Side-chain changes in a minibinder against CrcB

The target is a protein from Rhodobacterales annotated as camphor resistance protein CrcB, and the sequence used here may represent only one domain of it.

Target sequence: MKRIALPAALAAFAALTPAHAAEDDIMMRESDADVPATVERLVTAIEGAGATVFATVDHGAGAQSVGTDIGASQLVIFGNPEAGTPVMELNRLAGLMLPLKMLVYEDAEGKVWVAHEDIGDVLDELDGIDDDAEALAPLNGALEKLSAAAAGSPG

Its binding site is formed by helices and adjoining loops rich in alanine and glycine, with a few charged side chains among them. The binder is a helical protein of 63 residues.

Starting binder sequence: SDITPEFEGVEDPEELKKLQRQKRLQIEVHLILGPGSEEERRDLEQQLVQVRRMEAELAAAMQ

Predicted complex (target, then binder):
Amino acid sequence: MKRIALPAALAAFAALTPAHAAEDDIMMRESDADVPATVERLVTAIEGAGATVFATVDHGAGAQSVGTDIGASQLVIFGNPEAGTPVMELNRLAGLMLPLKMLVYEDAEGKVWVAHEDIGDVLDELDGIDDDAEALAPLNGALEKLSAAAAGSPG
Amino acid sequence: SDITPEFEGVEDPEELKKLQRQKRLQIEVHLILGPGSEEERRDLEQQLVQVRRMEAELAAAMQ
């Protein structure tokens, strides 16, 4: 007679993954403030860094105008010719993907997010712009720091 | 130039910490995206040294 001892079941810790897995080319950071306050911080950081806010698109208001509530959602469009021009010199089609953009929105769970593209991954699809092009590193670096400033993250 | 006046009147150390960090990030982004002149670059580099010193002094004071 063989006695088979069952091994003690290893308690699997359910790793708490982030509520949002970022899309492949989308970077996200949770904000500690509501959408208006997060946008105010973002605009202040952009202008304080010597860049220009070209427009803010209120997607939440747009949705309401057609009878839909998607929560607060604002797209901030901004740039600096010093950073963007070297990219457009490599390929003029980069002008379709610039200026830079950040989305500040409230999700269905009430969390507020600052989102932006990995702009290097977006731009390196263009002829003459490689993923290691020197012109791309400043743009990603700026997006990362501006996102942190808007979100109130300790970094 | 001197950034000390930007933080005058802030009594809450946690709020001051947030403001100093935000200023440092703004200066860092400005240097990354490109100052408009070499003079502006040098001024931003000086401000960066100053704000980092302020952050360190506040951190020491809060311990």
């Amino acid at each position: 007679m063989k006695r088979i001892a069952l091994p003690a079941a290893l308690a699997a810790f359910a790793a708490l993954t982030p509520a949002h897995a970022a899309e492949d080319d989308i970077m996200m950071r949770e904000s500690d403030a509501d959408v208006p306050a997060t946008v105010e911080r973002l605009v202040t950081a952009i202008e304080g860094a010597g860049a220009t806010v070209f427009a803010t698109v209120d997607h939440g208001a747009g949705a309401q105008s057609v009878g839909t509530d998607i929560g607060a959602s604002q797209l901030v469009i901004f740039g600096n010719p010093e950073a963007g021009t070297p990219v457009m010199e490599l390929n003029r089609l980069a002008g379709l993907m610039l200026p830079l953009k950040m989305l500040v929105y409230e999700d269905a769970e009430g969390k507020v997010w600052v989102a932006h593209e990995d702009i290097g991954d977006v731009l390196d699809e263009l002829d003459g712009i490689d993923d290691d092009a020197e012109a791309l590193a400043p743009l990603n670096g700026a997006l990362e720091k501006l996102s942190a400033a808007a979100a109130g993250s300790p970094g | 130039s001197d950034i000390t006046p930007e933080f005058e009147g802030v009594e809450d150390p946690e709020e001051l910490k947030k403001l100093q960090r935000q200023k440092r990030l703004q200066i860092e982004v400005h240097l990354i995206l490109g100052p408009g002149s070499e003079e502006e670059r040098r001024d931003l580099e000086q401000q960066l040294v100053q704000v980092r010193r302020m952050e360190a002094e506040l951190a020491a004071a809060m311990q």

All structures and outcomes described here are computed predictions rather than measurements, and real binding may differ.

The starting binder meets the site with its second helix. Binder L25, V29, I32 and L33 form a nonpolar stripe along the target stretch from P138 to A149, with L33 also reaching target N80 and A83. On one flank, binder Q26 lies against target A45 and G48, and binder H30 against target A49 and G50. Binder E28 forms a salt bridge with target K145, and binder R21 donates a hydrogen bond to the backbone of target S153. Each candidate is made from, and compared with, the best design so far, called the reference.

1. With H30->Y and L33->Y, the candidate is expected to be a weaker binder. In the reference, binder H30 rests on target A49 and G50, while binder L33 fits among target N80, A83 and A142. The candidate cannot be placed reliably on the target, so its contacts are unknown. Tyrosine may be too bulky for so close an approach, but either change could be responsible.

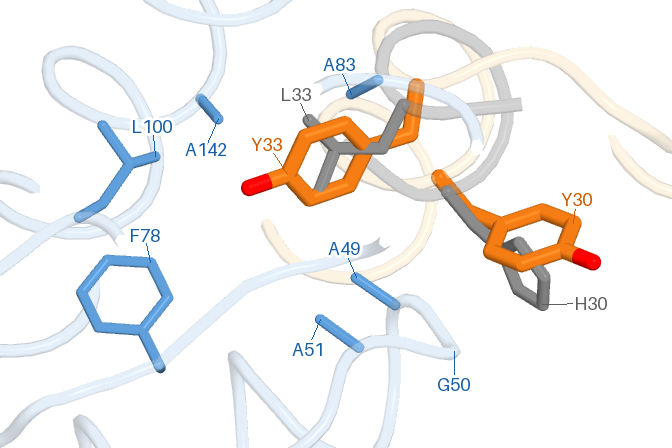
H30->Y and L33->Y are shown near target A49, G50, A83 and A142, with old side chains in gray, new ones in orange and target residues in blue. Here and below, any dashes link polar atoms that lie close in one sampled model; the text counts only contacts that most of the models share.

2. The pair H30->N and I32->K is computed to be unfavorable. Binder I32 ordinarily touches target P138, A142 and K145, and no dependable arrangement emerges after the changes. Lysine here would bring a positive charge close to that of target K145, which suggests repulsion. Asparagine may also cover target A49 and G50 less well than histidine does.

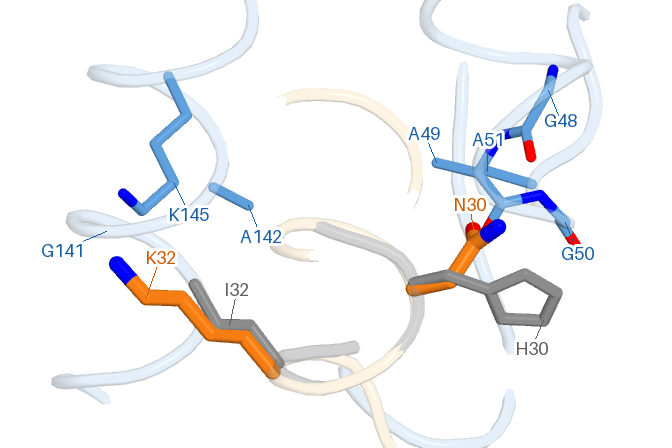
H30->N and I32->K are laid onto the reference pose beside target A49, G50, A142 and K145.

3. Combining E28->W with V29->W gives a candidate expected to bind more weakly. Its position on the target is uncertain. Tryptophan cannot reproduce the salt bridge from binder E28 to target K145, and it is probably too large for the space that binder V29 occupies among target A49, A142, K145 and L146. The two effects cannot be separated.

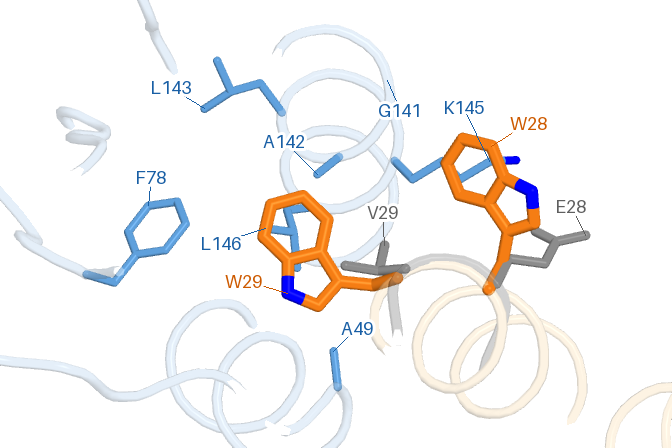
E28->W and V29->W are overlaid on the reference pose with target A49, A142, K145 and L146.

4. The single change V29->E is computed to be unfavorable. Binder V29 lies in largely nonpolar surroundings that include target A49, A142 and L146. No reliable complex is predicted with glutamate, but a likely cost is stripping water from its carboxylate, for which nearby target K145 apparently does not compensate.

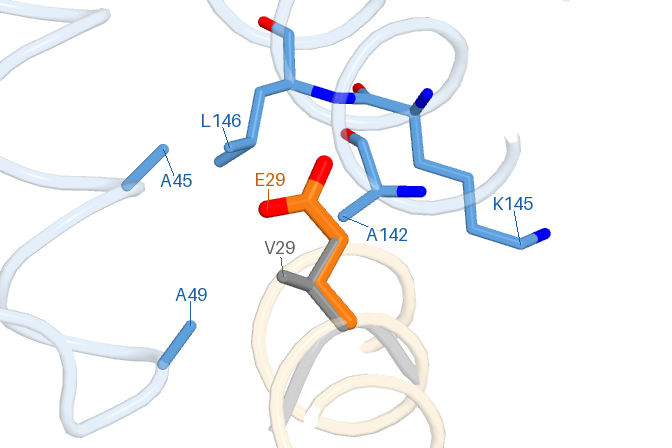
V29->E is placed on the reference pose among target A45, A49, A142, K145 and L146.

5. G36->K leaves predicted binding about the same. Binder G36, in the loop after the second helix, has no steady contact with the target, whereas lysine reaches target E82 and forms a salt bridge. An exposed ion pair often yields little, because water already solvates both charges well, and that may be the case here. The starting design remains the reference.

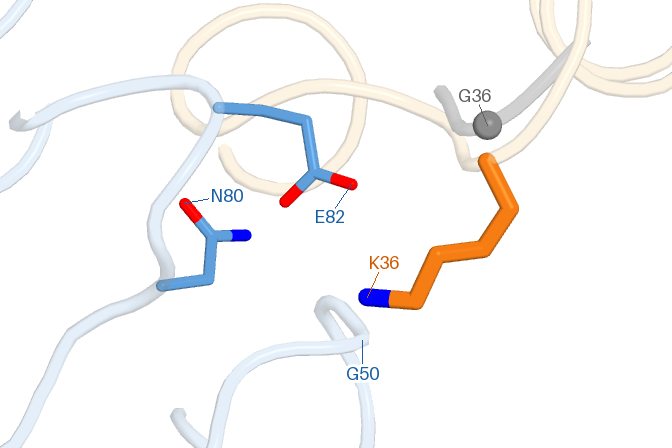
G36->K appears with target G50, N80 and E82.

6. With L33->H, a weaker binder is expected. Binder L33 fills the space between target N80, A83 and A142, and the candidate has no well-defined placement. A flat, polar imidazole is plausibly a poor substitute for a branched hydrocarbon against alanine methyl groups.

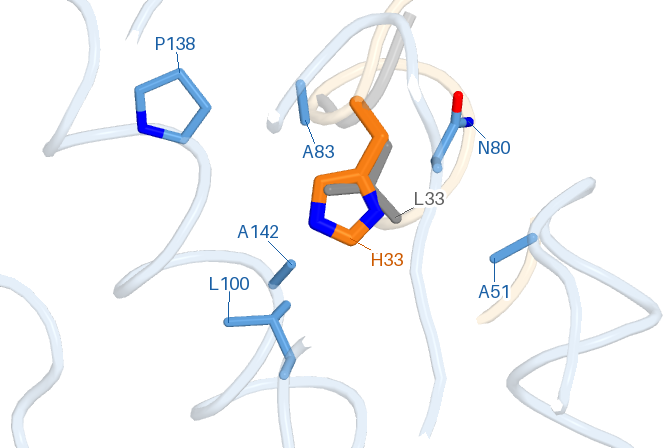
L33->H is superimposed on the reference pose near target N80, A83, L100 and A142.

7. V29->R is computed to be unfavorable. The contacts of binder V29 with target A49, A142, K145 and L146 give way to an uncertain arrangement. Since glutamate also fares poorly at this position, the difficulty probably lies in burying a long, charged side chain of either sign.

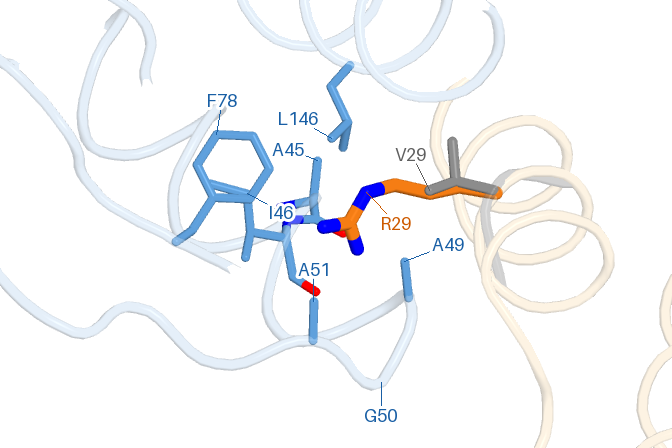
V29->R is laid onto the reference pose among target A45, I46, A49, F78 and L146.

8. The candidate carrying E28->P and H30->N is expected to be a weaker binder. Proline removes the salt bridge to target K145 and, lacking an amide hydrogen, may distort the binder's second helix. Asparagine again replaces the ring that covers target A49 and G50. Without a trustworthy complex these explanations remain inferences, and the reference is still the starting design.

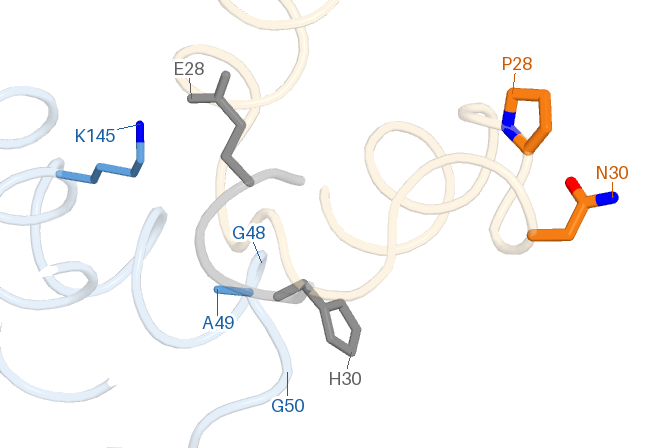
E28->P and H30->N are overlaid on the reference pose beside target G48, A49, G50 and K145.

9. Together, I32->D and G36->K are computed to be strongly favorable, and this candidate becomes the reference. Like isoleucine, binder D32 touches target P138 and A142, but it adds a hydrogen bond to the A142 backbone and a salt bridge with target K145. Binder K36 pairs with target E82. Elsewhere, binder H30 gains a hydrogen bond to the backbone of target A49, while binder E28 loses its salt bridge, and binder L25 and L33 ease away from target A149 and N80, respectively. Because G36->K alone is about neutral, the gain probably comes from aspartate, alone or in cooperation with the new lysine.

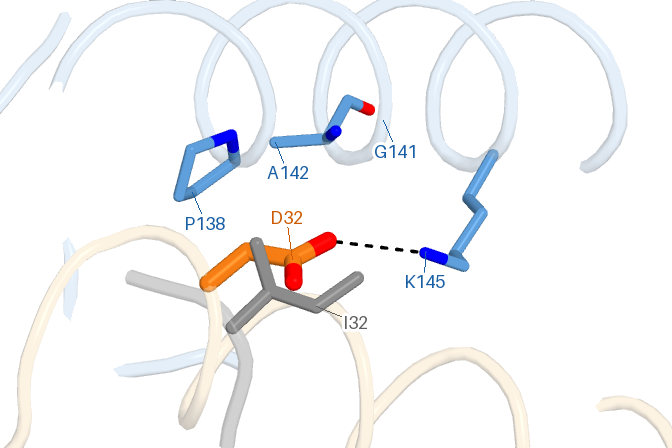
I32->D is shown with target P138, G141, A142 and K145.

10. With V29->A and K36->R, the candidate is expected to be a stronger binder, and both changes are carried forward. Of the valine's contacts, binder A29 retains only target L146, and binder R36 merely grazes target E82. The gains appear earlier in the helix: binder R21 and Q22 form hydrogen bonds to the backbone of target G152 and A149, respectively, and binder L25 settles against target A148. Hydrogen bonds from binder H30 to target A49 and from the binder L33 backbone to target N80 are lost. A smaller residue at position 29 may let the helix seat differently, although neither change is tested alone.

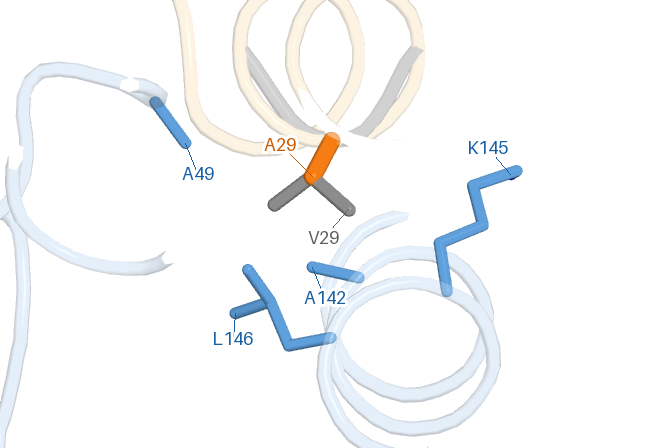
V29->A is shown near target A49, A142, K145 and L146, with the earlier binder laid onto the candidate's pose.

11. Q22->H with A29->S is computed to be strongly unfavorable. Binder H22 touches target A149 but lacks the glutamine's hydrogen bond to its backbone, and binder S29 still meets target L146. The binder shifts on the site, and its R21 loses the hydrogen bond to target G152. Both the lost bonds and a hydroxyl in nonpolar surroundings could contribute.

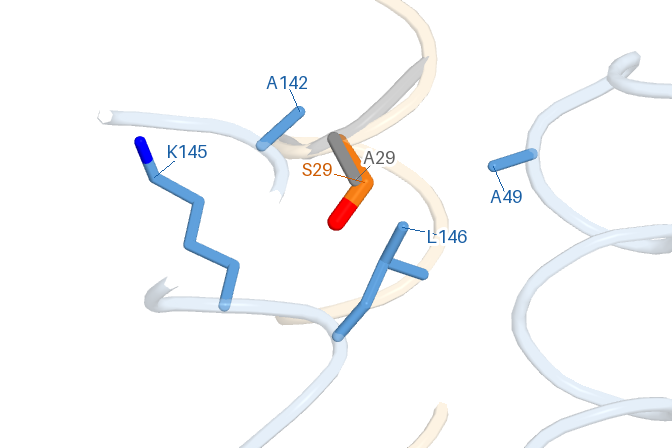
A29->S is drawn among target A49, A142, K145 and L146.

12. R36->S and R53->Q are computed to be about neutral together, so the reference is unchanged. Serine gives up the slight contact of binder R36 with target E82, and position 53, on the binder's third helix, has no steady target contact with either side chain. The hydrogen bond from binder R21 to target G152 also disappears. Neither changed position seems to contribute much.

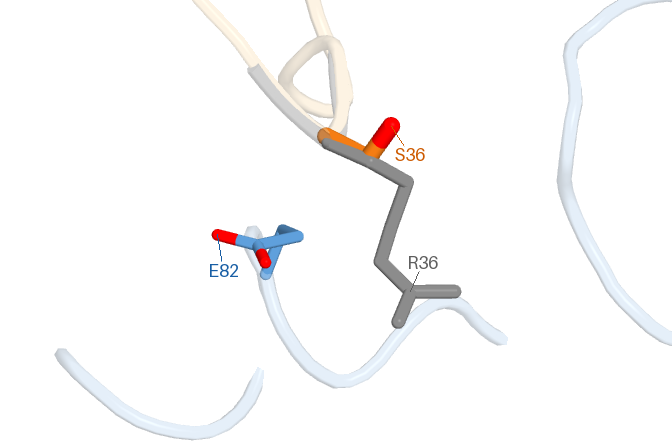
R36->S is shown beside target E82.

13. E28->Y is expected to give a much weaker binder. In the reference, binder E28 lies against target K145 without a salt bridge, yet with tyrosine no reliable complex is predicted. Glutamate may still offer useful negative charge near the lysine, or the ring may simply not fit. The modest original contact does not explain the size of the effect.

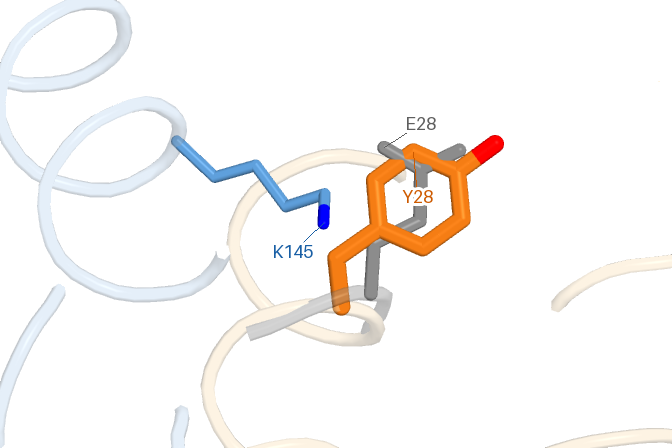
E28->Y is placed on the reference pose next to target K145.

14. The changes L25->M and E28->D are computed to be strongly unfavorable. Binder L25 contacts target L16, K145, A148 and A149, of which methionine keeps only K145 and A148. Binder D28 still touches target K145, and binder K18 gains a salt bridge with the target's D32. Both changes preserve chemical class, so side-chain shape or reach probably matters at one or both positions.

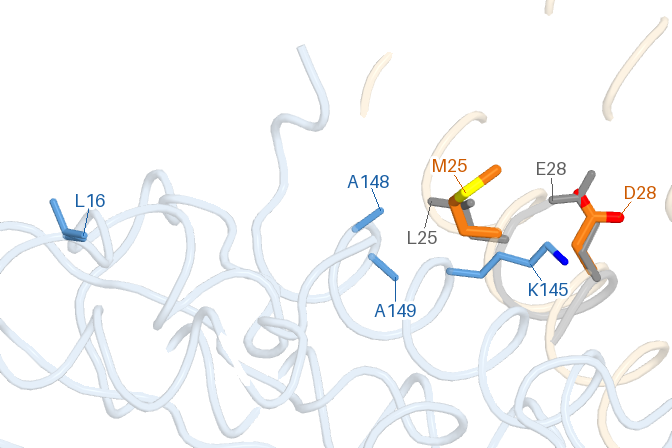
L25->M and E28->D appear with target L16, K145, A148 and A149.

15. A candidate with H30->W and R53->M is expected to be a weaker binder. Binder W30 covers target A49 and G50 just as histidine does, and binder position 53 again makes no steady contact. The larger ring finds no new partner, and the contacts do not account for the decline.

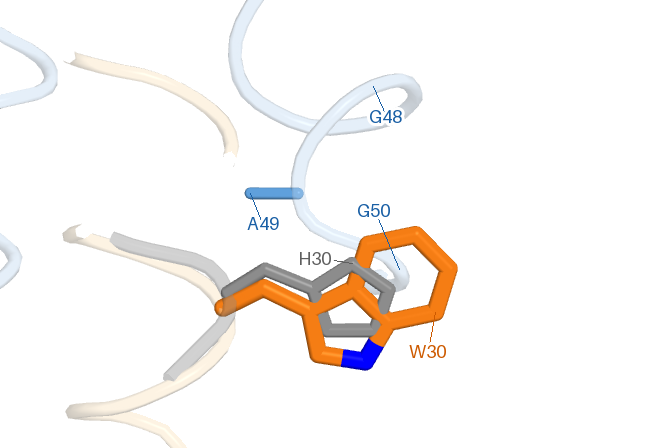
H30->W is shown against target G48, A49 and G50.

16. P35->H is computed to be unfavorable. Binder P35, in the loop, only brushes target E82, whereas H35 forms a backbone hydrogen bond with it. Meanwhile, binder L33 loses its contact with target N80. Proline restricts backbone motion, so it may hold the loop in a shape worth more than the added bond.

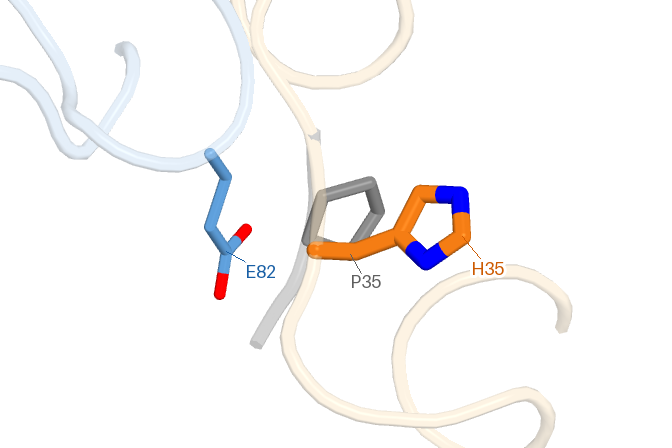
P35->H is drawn beside target E82.

17. With K18->W, the candidate is expected to be a stronger binder and becomes the reference. Binder K18, early in the second helix, makes only glancing contact with target D32 and S153. Tryptophan instead lies against target R41 and G152, and binder R21 gains a hydrogen bond to the backbone of target A148. A broad indole suits both an arginine side chain and the exposed backbone of glycine, so it plausibly extends the interface at this end.

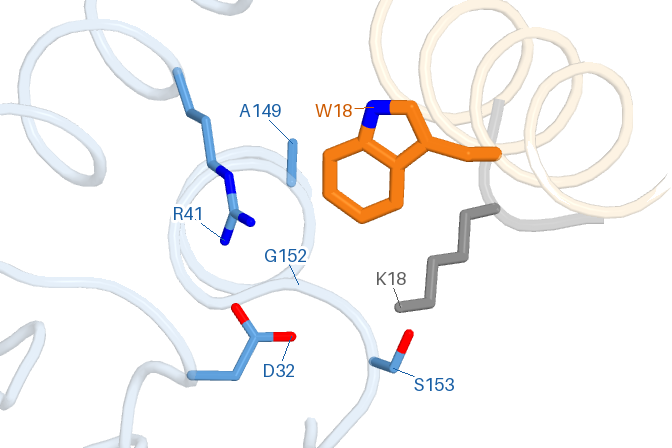
K18->W is shown with target D32, R41, A149, G152 and S153.

Candidate 17 is the best design overall and is expected to be a much stronger binder than the start. It carries K18->W, V29->A, I32->D and G36->R, and its interface is predicted with confidence.

Final binder sequence: SDITPEFEGVEDPEELKWLQRQKRLQIEAHLDLGPRSEEERRDLEQQLVQVRRMEAELAAAMQ

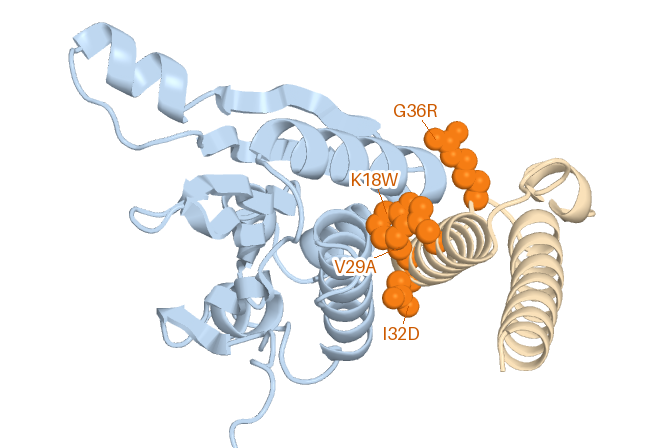
The whole final complex is shown with the target in pale blue, the binder in pale orange and the side chains that differ from the start as orange spheres.

For this target, the predictions favor a helix with a compact, nonpolar center. Binder L25 lies against target K145, A148 and A149, binder A29 against target A142 and L146, and binder L33 against target A83 and A142. Beside this center they favor acidic side chains near target K145: aspartate at binder position 32 for the salt bridge, and glutamate at 28. Binder Q26 and H30 cover the alanines and glycines from target A45 to G50. Toward the start of the helix, binder R21 and Q22 supply hydrogen bonds to the target backbone, and tryptophan at 18 meets target R41. Binder R36 pairs with target E82 in the final complex, but this position appears tolerant.

The predictions disfavor long, charged side chains at binder position 29, tyrosine at 28, and histidine at 33 or 35. Evidence from paired changes also argues, less directly, against lysine at 32, serine or tryptophan at 29, proline within the helix, and replacing Q22, L25 or H30. An added salt bridge or hydrogen bond at the rim does not by itself improve predicted binding, which appears to depend more on a close fit along the helix.